Target, the outer membrane protein OmpA-like peptidoglycan-associated protein from bacteria: MEAAQARTTQPLTRIEVNGHTDTSGPARYNQGLSERRAAAVAAELVRLGVPRHEIVTRGLGQTQPMVPTPDNTREPQNRRVEIVLR

Starting binder, a nanobody numbered sequentially along its chain: QVQLVESGGGLVQAGGSLRLSCAASGRTSSINSMGWFRQAPGKERESVAAIILAIGLTHYADSVKGRFTISRDNSKNTVYLQMNSLKPEDTAVYYCAAGFAGPVLSDSGVDYWGQGTQVTVSS

Backbone model:
Amino acid sequence: MEAAQARTTQPLTRIEVNGHTDTSGPARYNQGLSERRAAAVAAELVRLGVPRHEIVTRGLGQTQPMVPTPDNTREPQNRRVEIVLR
Amino acid sequence: QVQLVESGGGLVQAGGSLRLSCAASGRTSSINSMGWFRQAPGKERESVAAIILAIGLTHYADSVKGRFTISRDNSKNTVYLQMNSLKPEDTAVYYCAAGFAGPVLSDSGVDYWGQGTQVTVSS
């Protein structure tokens, strides 16, 4: 990806869809959940007219909290999907 | 942790215009979509318009397309609903909505609601 982007002849506009969880529940489960959340949101963007090739999804599990918490803590602000224009 | 405050509602004659505003405050960094819903007496609350704040993508209910416009300010903490060519059937309580996930197109996608502002369109 990095090398390909550096070699393109036009700017790549990319919409990143990054899924996140809080720390409640097992980390492995939360990784899968964050991936599913990102995929669901990407599907919604496609229905709204965003070309699929402009969207990249990632699941980040509980590893990048917006609000720091102890382990096993429900935090609605961390249960989020970030949409970022790159 | 997020507060949504609507303003701009009121009484207007059919054919008129109103502009609603909704200001988000508190921990707004997790908000990716804001929008407007409305509920008329005896009806279920329905989506009116939504915007994805980071990319400006919008969606409208068919009943308001061409008449209503959702927009955002540069800070992305305030959204507006410009309502033109108002009809009596647009009479409802209008609610600002914010979500941490995808577009706020149904009640289940909404994480925070405003208290609502009354819009009344007289014949």

All structures and binding outcomes here are computed predictions, not measurements.

## Round 1: Positions 32 and 55

Problem: The binder's Asn32, in CDR1, hydrogen-bonds to the backbone of target Val81, while its Ile55, in CDR2, grazes target Ile15, Ile83 and Leu85. What follows from N32Y with I55V?

Solution: The predicted effect is strongly negative, and the starting design remains the running best. No reliable pose emerges. Tyrosine may be too bulky beside the target strand, or valine too short, but the two cannot be separated.

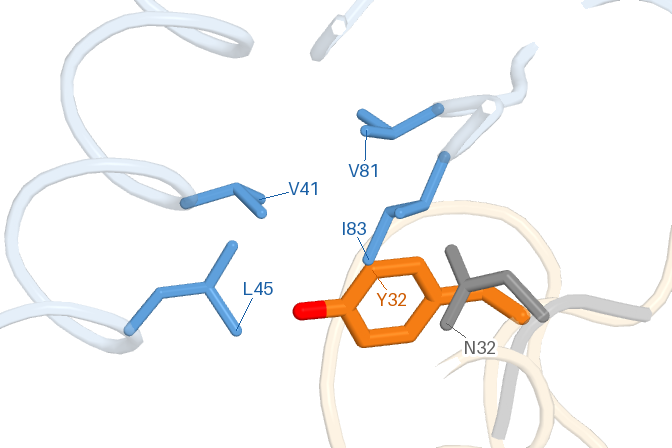
N32Y beside target Val41, Leu45, Val81 and Ile83, with the old side chain gray, the new one orange and target residues blue. Throughout, dashed lines are the polar contacts of just the one model drawn; the text goes by what most predictions agree on, which may be fewer bonds.

## Round 2: Two aromatics in CDR2

Problem: The binder's Ala54 brushes target Ile83, and its His59 rests on target Leu48. How do A54F and H59W fare together?

Solution: The design ranks far lower and is dropped. Phe54 still only brushes Ile83, Trp59 stays on Leu48, and binder Ile55 picks up target Val84. The rings add little contact, though that does not explain so large a fall.

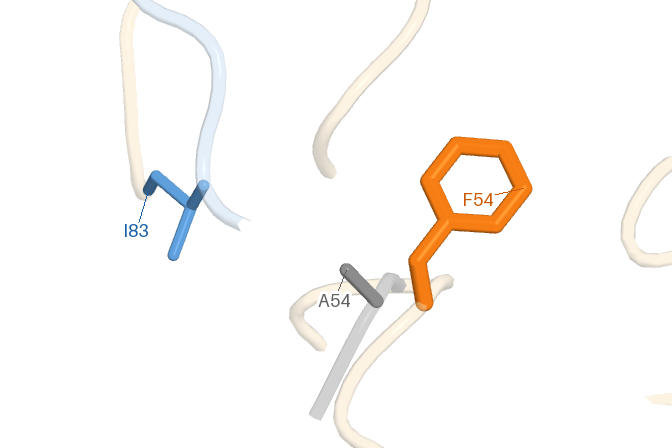
A54F beside target Ile83.

## Round 3: A charge at 105

Problem: In CDR3, the binder's Leu105 packs against target Leu48. What does L105R do?

Solution: Predicted binding is essentially unchanged, so leucine stays. Arg105 forms a salt bridge with target Glu44 but gives up Leu48, apparently an even trade.

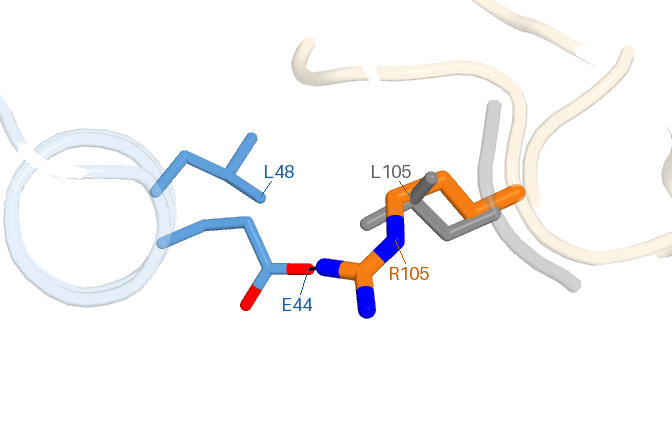
L105R with target Glu44 and Leu48.

## Round 4: Positions 55 and 100

Problem: The binder's Ile55 only skims its hydrophobic neighbors. Its Phe100, in CDR3, lies against target Pro76, Gln77 and Arg80 and makes a backbone-to-backbone hydrogen bond with Val81. What comes of I55L with F100R?

Solution: The pair is predicted to improve binding and enters the running best. Leu55 settles against target Ile15, Leu45, Ile83 and Leu85, suggesting that leucine's shape suits this patch. Arg100 keeps Pro76, Arg80 and the Val81 bond, and adds hydrogen bonds to the backbones of target Pro76 and Arg79, despite the latter's like charge. Either mutation could supply the gain.

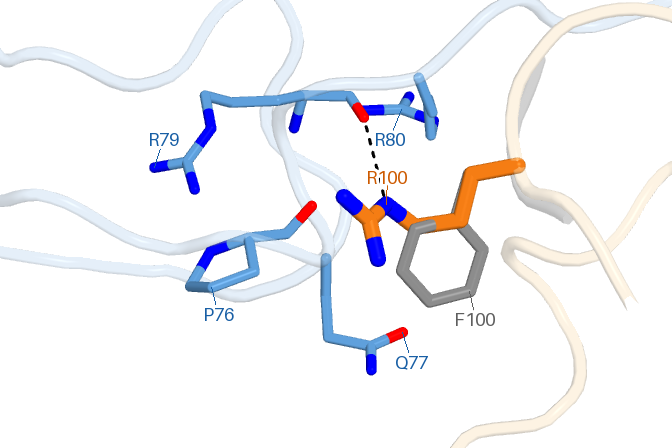
F100R with target Pro76, Gln77, Arg79 and Arg80.

## Round 5: Methionine and lysine

Problem: The binder's Ser29, in CDR1, touches target Met66, and its Arg100 bonds to the backbones of target Pro76 and Arg79. What happens with S29M and R100K?

Solution: This design ranks lower and is set aside. Met29 still meets Met66. Lys100 remains near the positive Arg79 but loses the bond to it, along with the packing on target Pro76 and Arg80. Lysine may keep arginine's repulsion with less compensation, although Met29 could also be responsible.

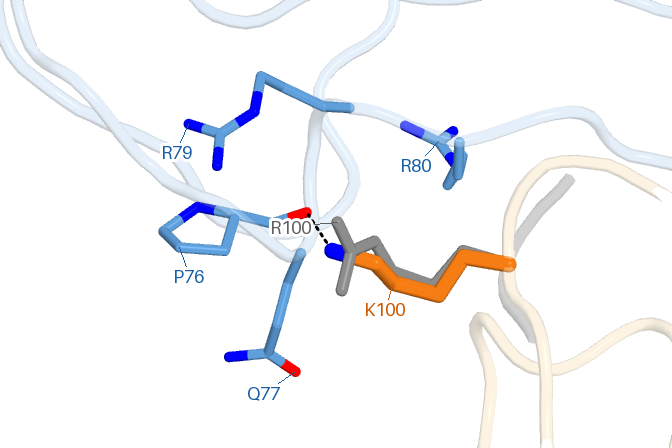
R100K with target Pro76, Gln77, Arg79 and Arg80.

## Round 6: Two valines

Problem: The side chains of binder Asn32 and Arg100 both hydrogen-bond to the target backbone, and Asn32 now also touches target Ile83. Where do N32V and R100V leave the design?

Solution: It ranks about level, and the running best stands. Val32 makes only glancing contacts, while Val100 keeps target Arg80 and the backbone bond with Val81. The lost side-chain bonds may be dispensable, or their loss may be offset by removing the repulsion with target Arg79.

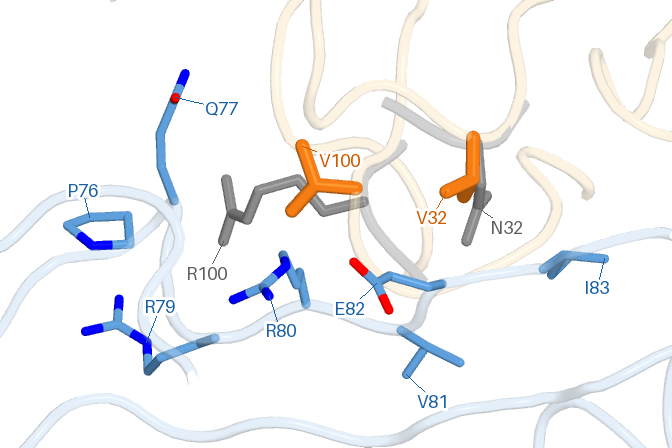
R100V and N32V with target Pro76, Arg79, Arg80, Val81 and Ile83.

## Round 7: An acid at 59

Problem: The binder's His59 leans on Leu48, in a target helix. What is the effect of H59E?

Solution: The predicted effect is positive, and Glu59 joins the running best. It keeps Leu48 and adds a salt bridge with target Arg47. Because this mutation comes alone, the credit is its own, probably for pairing a charge without surrendering packing.

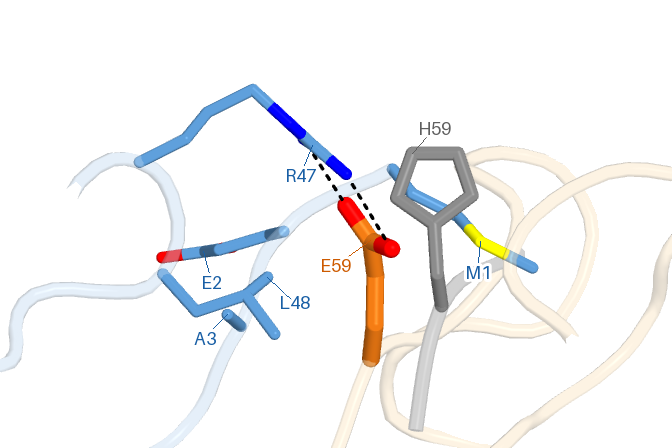
H59E with target Arg47 and Leu48.

## Round 8: Positions 55 and 103

Problem: The binder's Leu55 sits among target Ile15, Leu45, Ile83 and Leu85, and its Pro103, in CDR3, meets target Val41 and Glu44. How does L55F with P103A turn out?

Solution: The pair is predicted to impair binding severely and is discarded. The model finds no dependable pose. Phenylalanine may overfill the patch, or losing proline may loosen the loop.

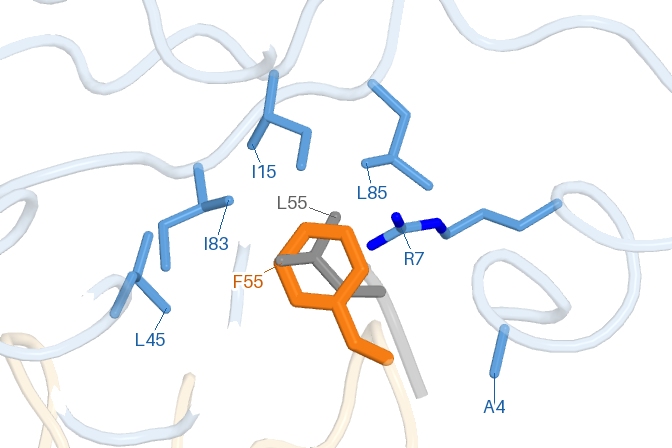
L55F with target Ile15, Leu45, Ile83 and Leu85.

## Round 9: Position 105 revisited

Problem: With Glu59 in the binder, its Leu105 touches target Glu44 and Leu48. What does L105R do here?

Solution: The design ranks lower, so Leu105 remains. Arg105 again bridges to Glu44 and leaves Leu48, but now it also sits near target Arg47, and binder Pro103 loses target Val41. The added repulsion may tip a formerly even trade into a loss.

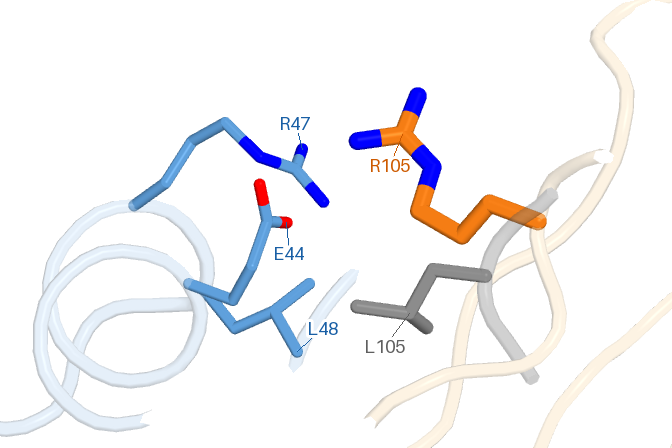
L105R with target Glu44, Arg47 and Leu48.

## Round 10: Isoleucine at 29

Problem: In the running best, binder Ser29 has only faint contact with target Met66. What about S29I?

Solution: The predicted effect is sharply negative, and serine is retained. Ile29 does pack against Met66, but binder Arg100, Pro103 and Leu105 lose target Gln77, Val41 and Glu44, respectively. A larger residue here may disturb how the distant CDR3 sits.

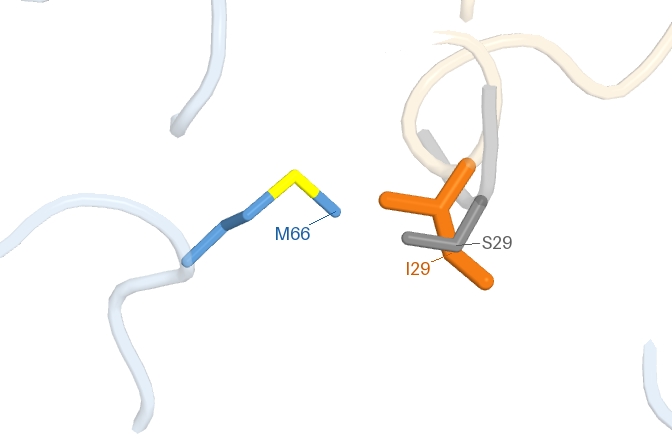
S29I beside target Met66.

## Round 11: Positions 27 and 59

Problem: The binder's Arg27, in CDR1, lies on target Met66 and Val67, while its Glu59 pairs with target Arg47 and touches Leu48. How do R27K and E59Y rank?

Solution: They rank much lower, and neither is kept. Lys27 contacts target Gln77 instead, and Tyr59 keeps Leu48 but cannot form the salt bridge. That loss fits the benefit of H59E, though Lys27 may share the cost.

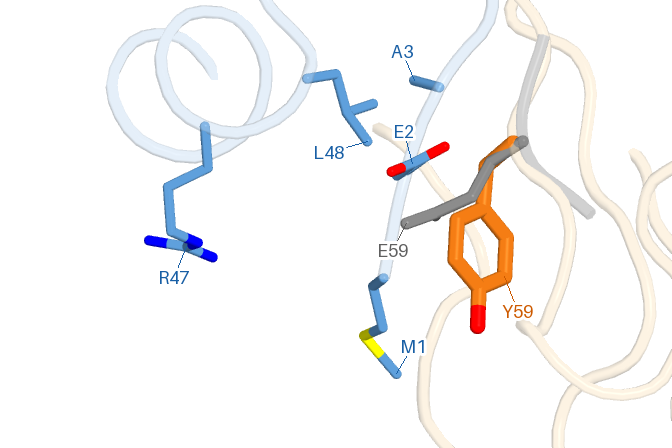
E59Y with target Arg47 and Leu48.

## Round 12: A ring at 57

Problem: The binder's Leu57, in CDR2, packs against target Leu48. What does L57F bring?

Solution: It is predicted to impair binding greatly, so leucine stays. Phe57 contacts target Val50 instead, binder Ile52 picks up Leu48, and binder Glu59 loses its bridge to target Arg47. The ring seems to rearrange CDR2's contacts at the expense of a useful charge pair.

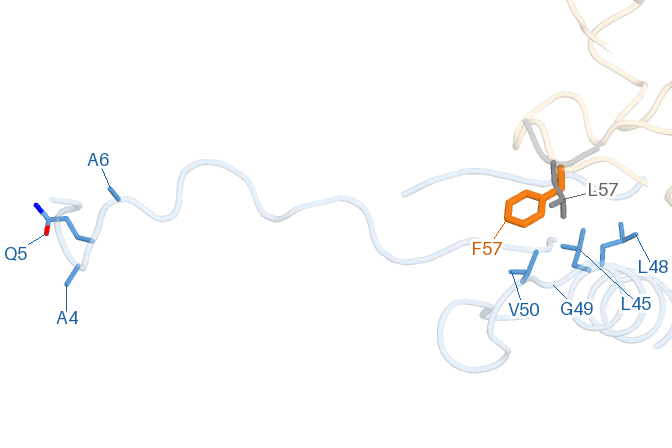
L57F with target Leu45, Leu48 and Val50.

## Round 13: Glycine and aspartate

Problem: The binder's Thr58, in CDR2, grazes target Ala3, and its Arg100 lies along target Pro76, Gln77, Arg79 and Arg80. What results from T58G with R100D?

Solution: The design ranks far lower and is abandoned. Gly58 has no lasting contact. Asp100 keeps Arg80 and the backbone bond with target Val81, but forms no salt bridge with either arginine. Valine kept the same contacts in a design that held level, so the cause may be aspartate's charge or a more flexible CDR2.

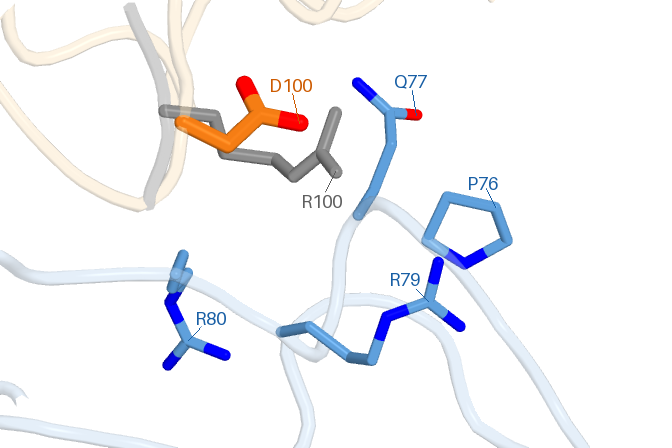
R100D with target Pro76, Gln77, Arg79 and Arg80.

## Round 14: Positions 101 and 102

Problem: In CDR3, binder Ala101 lightly touches target Val41, Arg79, Arg80 and Val81, and binder Gly102 skims Val41. What do A101I and G102S do?

Solution: The predicted effect is positive, and both pass into the running best. Ile101 packs against target Arg37 and Arg79, plausibly using the hydrocarbon parts of their side chains. Ser102 has no persistent target contact but might steady the loop. Neither is tested alone.

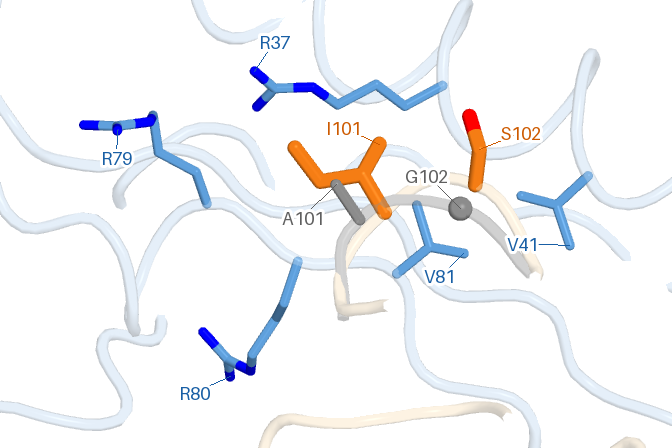
A101I and G102S with target Arg37, Val41, Arg79, Arg80 and Val81.

## Round 15: Tyrosine and valine

Problem: The binder's Ile101 rests on target Arg37 and Arg79, and its Pro103 on target Val41. How does I101Y with P103V compare?

Solution: It ranks much lower and is not carried forward. Tyr101 touches Arg37 and target Val81, while Val103 moves to target Leu48. The pose shifts, and CDR1 loses target Met66 and Val67. Extra bulk or the missing proline may reposition the binder.

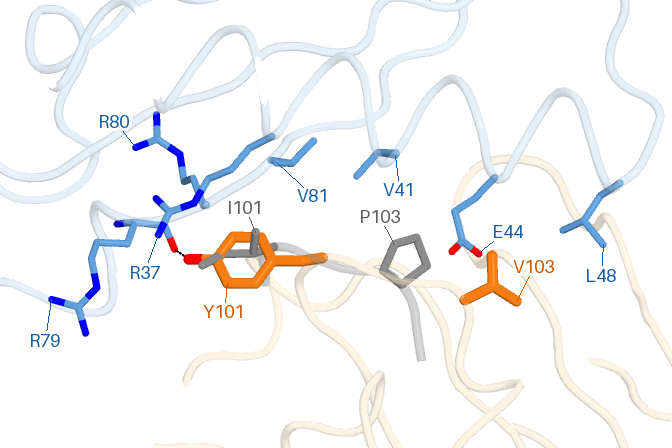
I101Y and P103V with target Arg37, Val41, Leu48, Arg79 and Val81.

## Round 16: Two tyrosines

Problem: The binder's Arg100 bonds to the backbones of target Pro76 and Arg79, and its Leu105 touches target Glu44 and Leu48. What follows from R100Y and L105Y?

Solution: A large negative effect is predicted, leaving the running best in place. Tyr100 packs much as the original phenylalanine did, without arginine's extra bonds, and Tyr105 keeps only Glu44. CDR1 again loses target Met66 and Val67. The rings may unsettle the wider fit, but their shares are unknown.

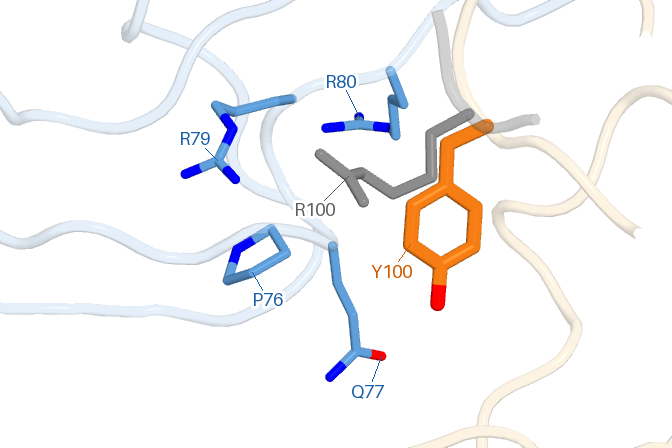
R100Y with target Pro76, Gln77, Arg79 and Arg80.

## Round 17: Positions 30 and 101

Problem: The binder's Ser30, in CDR1, touches target Met66, and its Ile101 touches target Arg37 and Arg79. What comes of S30Y with I101F?

Solution: The pair is predicted to impair binding heavily and is dropped. Tyr30 contacts target Gln77 instead, and Phe101 adds target Arg80 and Val81. Meanwhile, binder Gln1, Arg27 and Arg100 lose their contacts with target Gln77, Val67 and Pro76, respectively. Either ring may be displacing its neighbors.

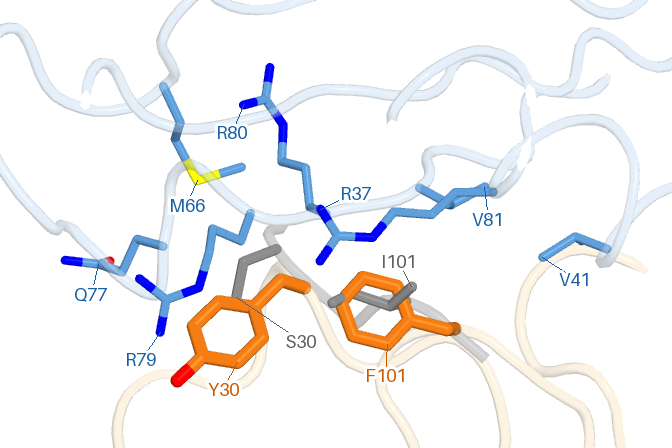
I101F and S30Y with target Arg37, Met66, Gln77, Arg79, Arg80 and Val81.

## Round 18: Phenylalanine and glycine

Problem: Binder Arg100 and Ile101 together cover target Arg37, Pro76, Arg79 and Arg80. How do R100F and I101G fare?

Solution: The design ranks lower, and the running best holds. Phe100 regains its original contacts without arginine's side-chain bonds, and Gly101 hardly reaches the target. Both positions give up interactions acquired in favorable rounds, and either loss could matter.

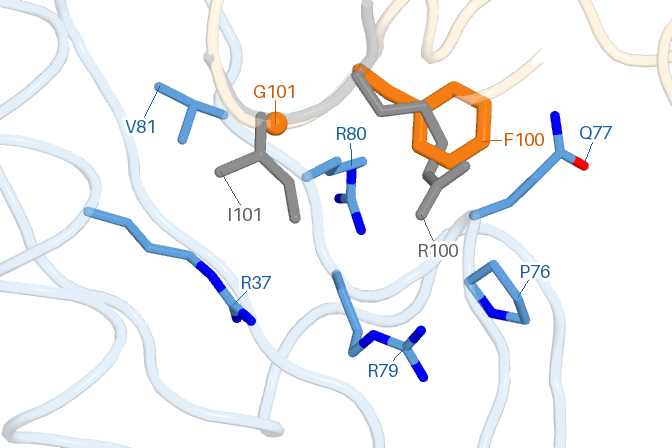
R100F and I101G with target Arg37, Pro76, Gln77, Arg79, Arg80 and Val81.

## What the target asks of a binder

The overall best comes from round 14 and carries I55L, H59E, F100R, A101I and G102S. It ranks far higher than the start, with a confidently predicted interface.

Final sequence: QVQLVESGGGLVQAGGSLRLSCAASGRTSSINSMGWFRQAPGKERESVAAIILALGLTEYADSVKGRFTISRDNSKNTVYLQMNSLKPEDTAVYYCAAGRISPVLSDSGVDYWGQGTQVTVSS

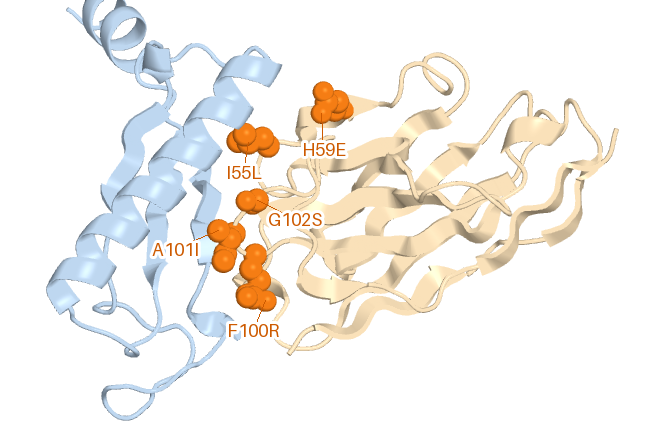
The final complex, with the target pale blue, the binder pale orange and the side chains that differ from the start as orange spheres.

The predictions favor medium-sized aliphatic side chains on the target's hydrophobic surfaces: binder Leu55 among target Ile15, Leu45, Ile83 and Leu85, and binder Leu57 and Leu105 against target Leu48. The clearest single gain is glutamate at binder position 59, paired with target Arg47.

In CDR3, they favor Ile101 against target Arg37 and Arg79, accompanied by Ser102, and Pro103 on target Val41. Binder position 100 keeps its backbone bond to target Val81 with every side chain tried. Arginine adds further bonds there, although valine holds level when paired with N32V. In CDR1, the favored design keeps Arg27 on target Val67 and Gln77, Asn32 bonded to the Val81 backbone, and small serines near target Met66.

The predictions disfavor isoleucine at binder position 29, phenylalanine at 57 and, once Glu59 is present, arginine at 105. Every design that introduces an aromatic ring or replaces Pro103 also ranks lower, though most carry a second mutation. Added contact is best avoided when it costs the fit elsewhere.